The starting design was an antibody Fv set against the bacterial UPF0102 protein B5T_03501.

Target sequence: MLGAWRGQRAEWQALRWLREQGLRPVARNYRCRRGEVDLIMTHHDTLVFIEVRWRSRRDYGGALASVTRAKQRRLHVAARHFLAHNARWGSHPCRFDVLGLEPDGDGEVRYQWVQNAFYGDQ

Starting design: VH: QVQLVQSGAEVKKPGASVKVSCKASGYTFINHAIHWVRQAPGQGLEWVGWINIMLDVTFYAQKFRGRVTMTRDTSISTAYMELSRLRSDDTAVYYCARRLTVEGGLPFGYWGRGTLVTVSS VL: QAVLTQPPSVSGAPGQRVTISCTGSSSNVGGDSGVHWYQQLPGTAPKLLIYGNNNRASGVPDRFSGSKSGTSASLAITGLQAEDEADYYCQSYDDSSYVFVFGGGTQLTVL

Predicted complex (target, then binder):
């Protein structure tokens, strides 16, 4: 129960924070047969596929290190599926970002935004 | 400076296939889609389709579906357009193009010089 | 397939103003994707002149201007010069079919 509630809260916090950074929402929780992506947003002319990670302050390697190769493959599959079914975005630059959210000792949330965290089929 | 360098002119017979290349330089190749636009002699510009380089996803104008295939080789920064089952009305200059990255639309800011494909018996 | 309508030809004397129209629909010219204009000299690739309805591309003289109202767009050329003799194309994006659409082109003759 708490994990599911934290996941939904983290996603809404990520969405709000990313909007404050100038990104505009396109889709949330996009899923297809073998893929999923937490947030799809635009940043200027770029279509951004975003993995949101709730993290402990003690996680070494940061938000990027917590995204496995299997998760990267699922993100790639979802991104390809999204473009194939939403052709309006196909001529835009694309990237994959990771946004880590971690609690601060004072009850605040600290954001670690890794832009261009990885490339599609690499 | 962004450059798109295309392969040379081709002469083909009806029923054959042609593959035109477009080598990109001056920018990060995987960050931008490549579009193909053709122009028959004395005619206007006709959009053929695009390839998203990073994700290897294509979208073609309906007229060309089933006959066109767009591919790329990221190791040499080159995009390709192959058109099969050629007809005489496929005679045209084939351009590759890239969008200018601006707010307020989807303009084509960068163009190759074009590749003339002539289909004759 | 959406096709934008342009007059086949226009002409003007040096120093005059000419306009070239581009008419589309609510899903392309009338939408949010903007209208772009290209100049093409014989045997050359198109060159971007105007993007997003009214923005001049780098290096384009200020005697070229663009505008849009509803489903129609216009390219204006003032102080017409011999070097302006070319073909001109409008282009938009159709957000209902996701295709890039060009006008049929306008041949400008400088008399």
């Amino acid at each position: 129960m708490l994990g599911a509630w934290r996941g939904q809260r983290a996603e809404w916090q990520a969405l709000r924070w990313l909007r404050e950074q100038g990104l505009r929402p396109v889709a949330r929780n996009y899923r297809c047969r073998r893929g999923e992506v937490d947030l799809i947003m635009t940043h200027h002319d770029t279509l951004v596929f975003i993995e949101v990670r709730w993290r402990s302050r003690r996680d070494y390697g940061g938000a990027l290190a917590s995204v496995t190769r299997a998760k990267q493959r699922r993100l790639h599959v979802a991104a390809r599926h999204f473009l194939a079914h939403n052709a309006r975005w196909g001529s835009h630059p694309c990237r994959f970002d990771v946004l880590g959210l971690e609690p601060d000792g004072d009850g605040e949330v600290r954001y670690q935004w890794v832009q261009n965290a990885f490339y599609g089929d690499q | 400076q962004v450059q798109l360098v295309q392969s040379g002119a081709e002469v083909k017979k009806p029923g054959a296939s042609v593959k035109v290349s477009c080598k990109a330089s001056g920018y990060t190749f995987i960050n931008h889609a490549i579009h193909w636009v053709r122009q028959a002699p004395g005619q206007g510009l006709e959009w053929v389709g695009w390839i998203n380089i990073m994700l290897d996803v294509t979208f073609y104008a309906q007229k060309f579906r089933g006959r066109v295939t767009m591919t790329r080789d990221t190791s040499i920064s080159t995009a390709y357009m192959e058109l099969s089952r050629l007809r005489s009305d496929d005679t045209a200059v084939y351009y590759c193009a890239r969008r200018l990255t601006v707010e307020g639309g989807l303009p084509f800011g960068y163009w190759g010089r074009g590749t003339l494909v002539t289909v004759s018996s | 397939q959406a096709v934008l309508t342009q007059p086949p030809s226009v002409s003007g004397a040096p120093g005059q103003r000419v306009t070239i129209s581009c008419t589309g629909s609510s899903s392309n010219v009338g939408g949010d994707s903007g209208v772009h204009w290209y100049q093409q000299l014989p045997g050359t690739a198109p060159k971007l002149l105007i993007y997003g309805n009214n923005n001049r591309a780098s290096g384009v003289p200020d005697r070229f201007s663009g505008s849009k109202s509803g489903t129609s767009a216009s390219l204006a050329i003032t102080g017409l010069q011999a070097e302006d003799e070319a073909d001109y194309y409008c282009q938009s994006y159709d957000d209902s079919s996701y295709v890039f659409v060009f006008g049929g082109g306008t041949q400008l003759t400088v008399l």

Binder residues carry HC or LC for heavy or light chain, and numbering is sequential along each chain. All structures and binding effects were computed, and none was tested experimentally.

HC CDR-H2 made much of the interface. HC Leu55 nestled among target Ala79, Leu83, Cys94 and Phe96, flanked by HC Met54 and Val57, while the loop's backbone hydrogen-bonded to target Arg80. In CDR-H3, HC Arg99 formed a salt bridge with target Asp45. LC Tyr93 and Tyr98 leaned on the helical patch around target Arg88.

## Mutant 1: HC 57 and 101

With HC Val57 to Pro and HC Thr101 to Arg, the binder was expected to bind far less tightly. The valine had rested on target Arg80, Leu83 and Ala84, and the threonine on target Asp45. The mutant could not be placed reliably. Proline may have distorted CDR-H2, or arginine may have been too bulky, but the two effects could not be separated.

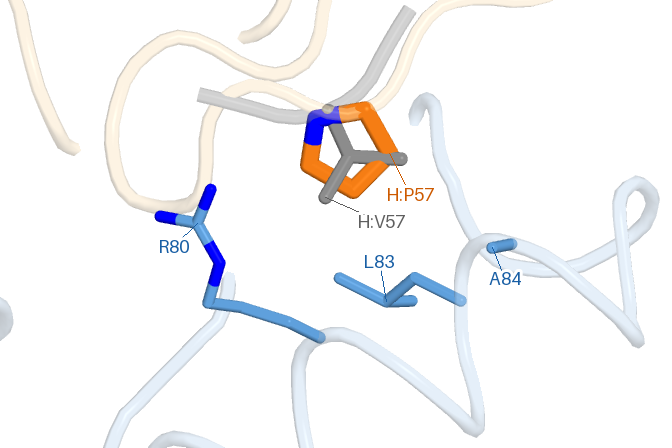
HC Val57 to Pro, with the old side chain in gray, the new in orange, and target Arg80, Leu83 and Ala84 in blue. Each close-up shows one of several predicted models, with close polar atoms joined by dashes; a bond that most other predictions lack is treated as absent in the text.

## Mutant 2: HC 57

Here HC Val57 to Phe sharply lowered predicted binding. Again no dependable pose emerged. Phenylalanine is hydrophobic too, so the likely trouble was fitting a ring where a compact side chain had met the target helix.

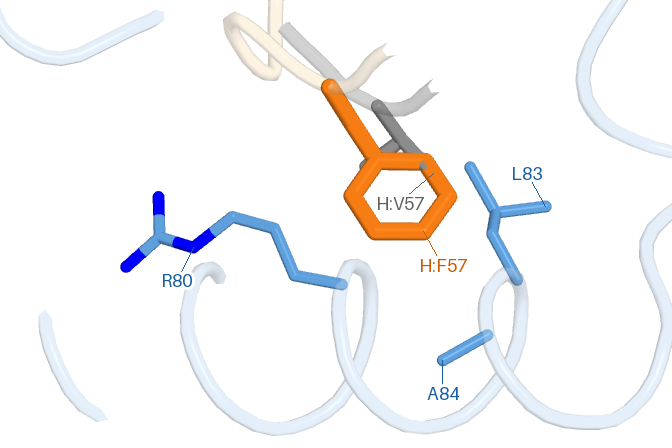
HC Val57 to Phe beside target Arg80, Leu83 and Ala84.

## Mutant 3: HC 57

The modeled interface for HC Val57 to Asn was far worse than that of the running best. Asparagine is close to valine in size, yet this complex was also uncertain. Together with the phenylalanine result, this suggested that the position needed a side chain both small and nonpolar.

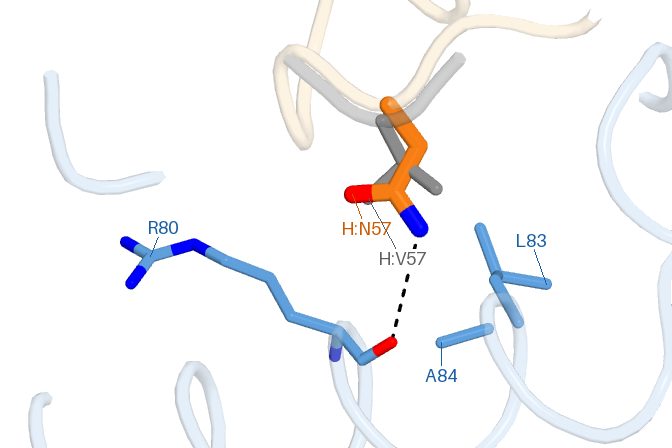
HC Val57 to Asn with target Arg80, Leu83 and Ala84.

## Mutant 4: HC 55 and LC 100

HC Leu55 to Ile with LC Phe100 to Thr made predicted binding much weaker. The leucine had occupied the hydrophobic patch around target Leu83 and Phe96, whereas the phenylalanine only grazed target Ser91. Branching nearer the backbone may have spoiled the leucine's fit, but with two edits and no trustworthy pose, the cause stayed open.

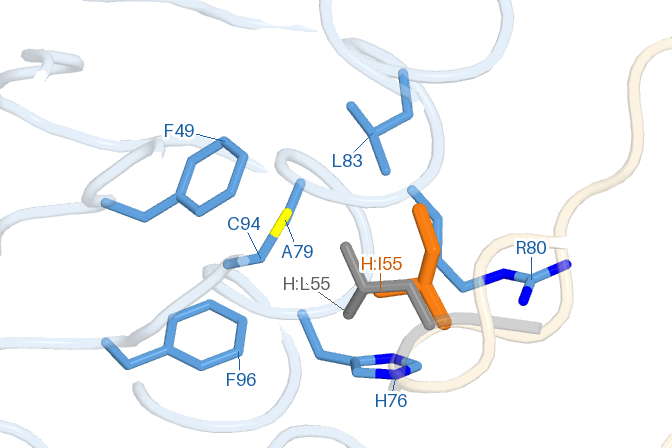
HC Leu55 to Ile, laid onto the earlier design's pose, among target Phe49, His76, Ala79, Arg80, Leu83, Cys94 and Phe96.

## Mutant 5: LC 100

The LC Phe100 to Tyr mutant was predicted to keep roughly the affinity of the running best. A glancing contact with target Ser91 became a hydrogen bond, and HC Arg99 also gained one to that serine. Such bonds may merely have repaid the cost of displacing water. The starting design remained the running best.

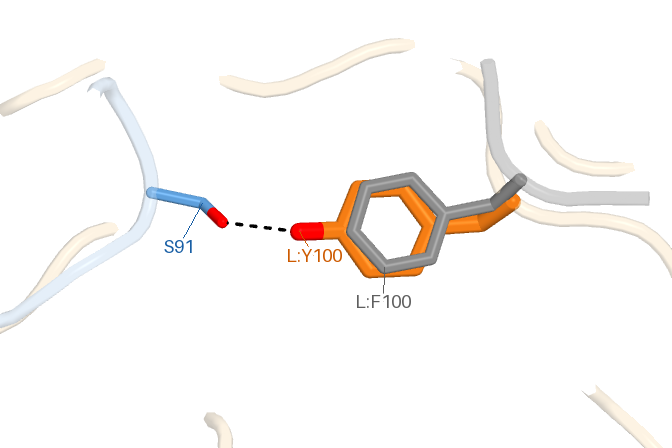
LC Phe100 to Tyr next to target Ser91.

## Mutant 6: LC 98

The computed outcome of LC Tyr98 to Gly for engagement of the target was an improvement. This CDR-L3 tyrosine had lain against target Ala87 and Arg88, while glycine made no lasting contact. The contacts did not explain the gain, although removing the ring might have eased crowding. The edit was carried forward.

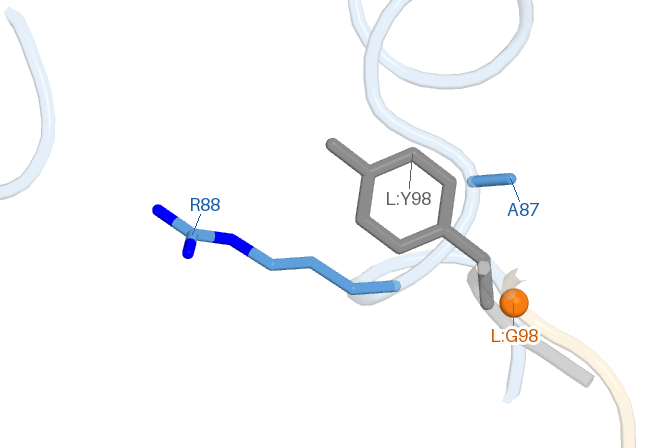
LC Tyr98 to Gly beside target Ala87 and Arg88.

## Mutant 7: HC 54

With HC Met54 to Leu, the binder was expected to bind less tightly. Both side chains touched target Cys94 and Phe96, so the contacts offered no clear reason. Flexible methionine perhaps fitted this setting better than branched leucine, and it stayed.

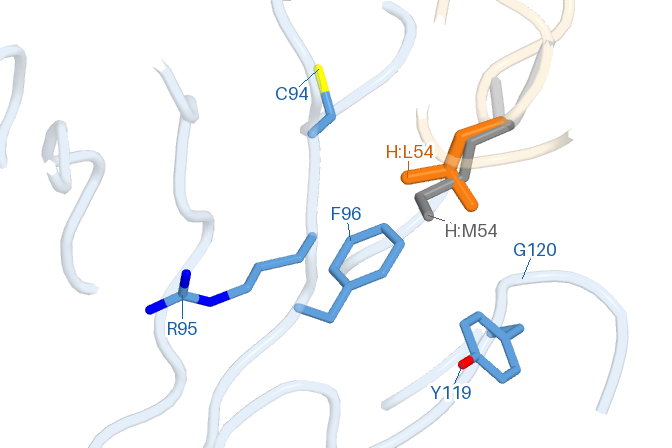
HC Met54 to Leu with target Cys94, Arg95, Phe96, Tyr119 and Gly120.

## Mutant 8: HC 101

Here HC Thr101 to Ser raised predicted binding. Threonine in this CDR-H3 position had simply pressed against target Asp45, whereas serine hydrogen-bonded to it. Losing the methyl group plausibly let the hydroxyl turn toward the acidic residue. The serine joined LC Gly98 in the running best.

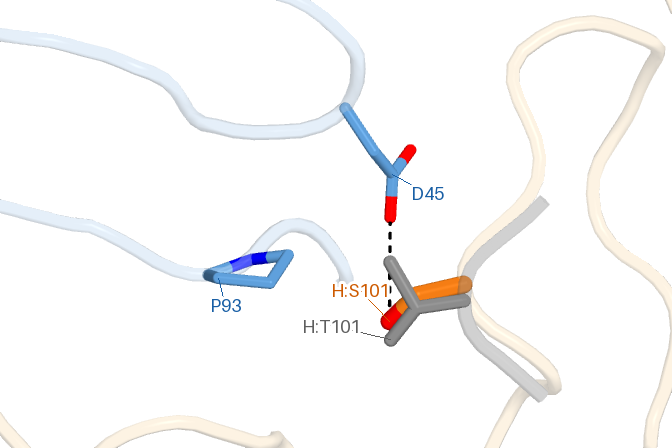
HC Thr101 to Ser near target Asp45 and Pro93.

## Mutant 9: HC 103

For HC Glu103 to His, the modeled interface was worse than that of the running best. Glutamate had both touched target His44 and hydrogen-bonded to it. Histidine kept the contact but lost the bond, suggesting that a carboxylate was the better partner for the target's imidazole ring.

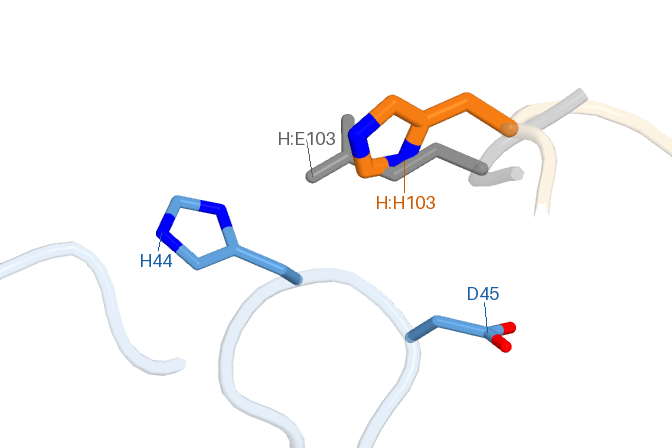
HC Glu103 to His beside target His44 and Asp45.

## Mutant 10: HC 31 and 54

HC Asn31 to His with HC Met54 to Leu made computed binding far weaker. In CDR-H1, the asparagine had only brushed target Pro93; histidine formed a backbone-to-backbone hydrogen bond with target Cys94 and another bond to target Asn116. The leucine kept target Cys94 and exchanged Gly120 for Phe96.

Elsewhere, HC His32 met target Pro93 and HC Arg99 bonded to target His92, but HC Ser101 lost its bond to target Asp45 and HC Val57 left target Ala84. These trades did not readily explain so large a drop, and neither edit was kept.

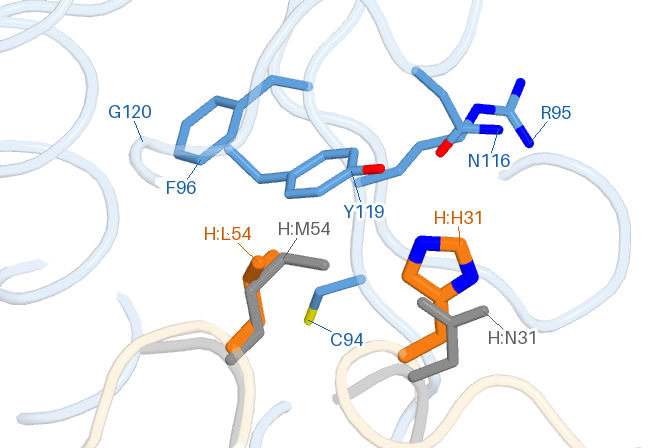
HC Asn31 to His and HC Met54 to Leu around target Cys94, Phe96, Asn116 and Tyr119.

## Mutant 11: HC 54 and 105

The mutant pairing HC Met54 to Leu with HC Gly105 to Glu was predicted to have about the affinity of the running best. The leucine lay on target Cys94 and Tyr119 rather than Cys94 and Gly120, and neither residue at HC 105 held a stable contact. HC Arg99 replaced HC Leu106 against target His92 but lost its bond to the backbone of target Ser91, while HC Asp56 lost its backbone bond to target Arg80. Gains and losses may have canceled, and the running best stood.

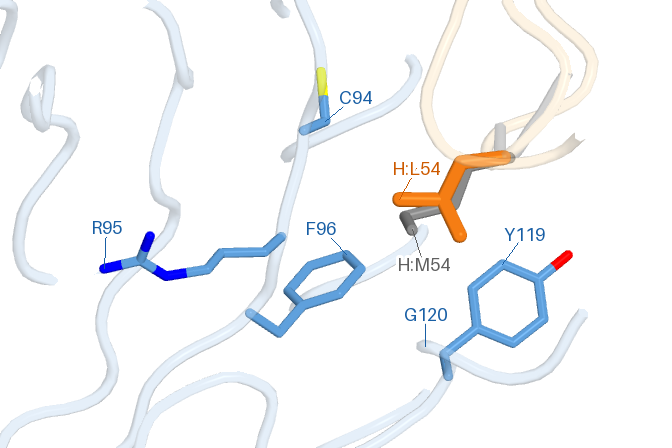
HC Met54 to Leu near target Cys94, Phe96, Tyr119 and Gly120.

## Mutant 12: HC 52

The predicted outcome of HC Asn52 to Thr was a loss of binding. This CDR-H2 asparagine had touched target Leu83 and hydrogen-bonded to the backbone of target Gly90. Threonine only rested against that glycine, probably lacking the reach to bond. HC Ala33 also left target Ser91, and HC Glu103 lost its bond to target His44.

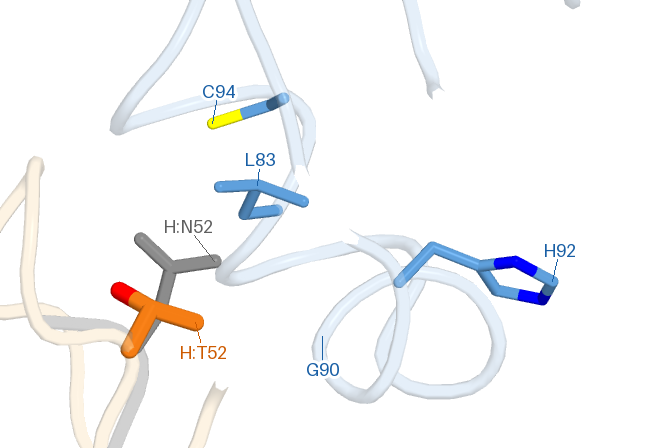
HC Asn52 to Thr among target Leu83, Gly90, His92 and Cys94.

## Mutant 13: HC 54 and 106

With HC Met54 to Leu and HC Leu106 to Gly, the binder was expected to bind more tightly. Where methionine had met target Cys94 and Gly120, leucine spread across Cys94, Arg95, Phe96 and Tyr119. The new glycine gave up the contact with target His92. HC Asn31 gained hydrogen bonds to target Asn116 and the backbone of target Cys94, while HC Trp50 and Phe59 left target Ala87 and HC Val57 left target Ala84.

Trimming CDR-H3 may have let the binder settle toward the target strand, although the glycine was never tried alone. Both edits were carried forward.

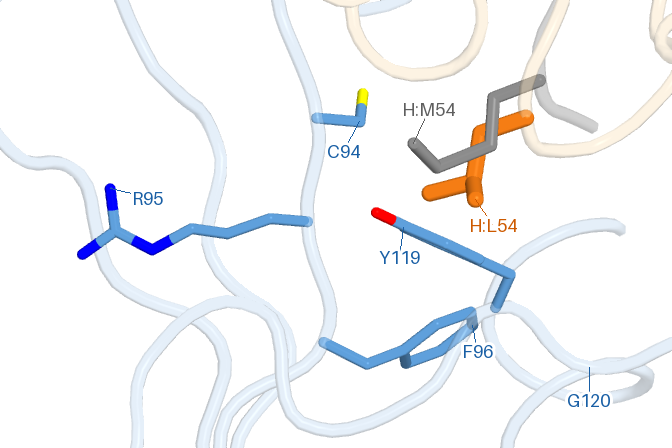
HC Met54 to Leu alongside target Cys94, Arg95, Phe96 and Tyr119.

## Mutant 14: HC 103 and 105

Here HC Glu103 to Pro with HC Gly105 to Leu greatly lowered predicted binding. Proline lost glutamate's hold on target His44. Leucine leaned on target His92, which glycine had only skimmed. Other new contacts included a salt bridge from HC Arg72 to target Asp121, but HC His35 left target Ser91 and LC Tyr93 left target Arg88. The missing hydrogen bond and a stiffer CDR-H3 could both have contributed.

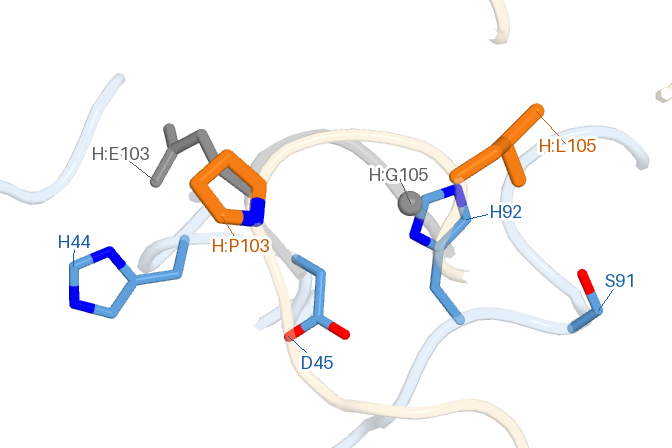
HC Glu103 to Pro and HC Gly105 to Leu with target His44, Asp45, Ser91 and His92.

## What the target favored

Mutant 13 was the overall best, combining LC Tyr98 to Gly, HC Thr101 to Ser, HC Met54 to Leu and HC Leu106 to Gly. Its interface was modeled with confidence, and its predicted binding was far better than the starting design's.

Final design: VH: QVQLVQSGAEVKKPGASVKVSCKASGYTFINHAIHWVRQAPGQGLEWVGWINILLDVTFYAQKFRGRVTMTRDTSISTAYMELSRLRSDDTAVYYCARRLSVEGGGPFGYWGRGTLVTVSS VL: QAVLTQPPSVSGAPGQRVTISCTGSSSNVGGDSGVHWYQQLPGTAPKLLIYGNNNRASGVPDRFSGSKSGTSASLAITGLQAEDEADYYCQSYDDSSGVFVFGGGTQLTVL

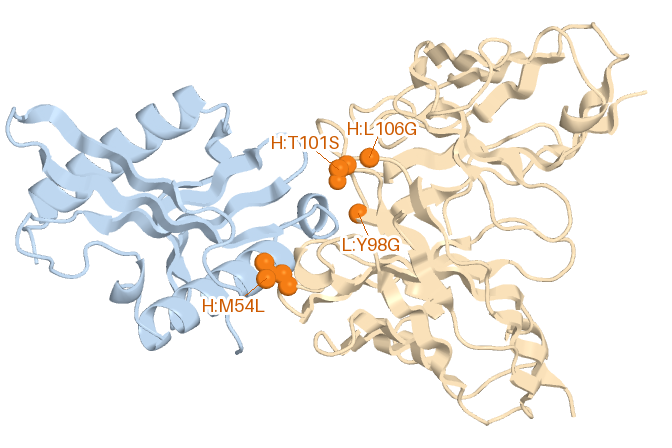
The whole final complex, with the target in pale blue, the binder in pale orange and the side chains that differ from the start as orange spheres.

The predictions favored a hydrophobic core from CDR-H2, with HC Leu55 between the target's helix and Phe96, and compact HC Val57 against target Arg80. HC Leu54 suited the neighboring strand in combination with HC Gly106, but was unfavorable as a lone edit.

Around that core, they favored well-matched polar partners: HC Asn52 for the backbone of target Gly90, HC Glu103 for target His44, and HC Asn31 for target Cys94 and Asn116. Small residues were preferred at LC 98 and HC 101, although the serine's bond to target Asp45 was not among the final contacts.

The predictions argued against aromatic or polar replacements at HC 57, against giving up the hydrogen bonds at HC 52 and 103, and against judging an edit by its new contacts alone.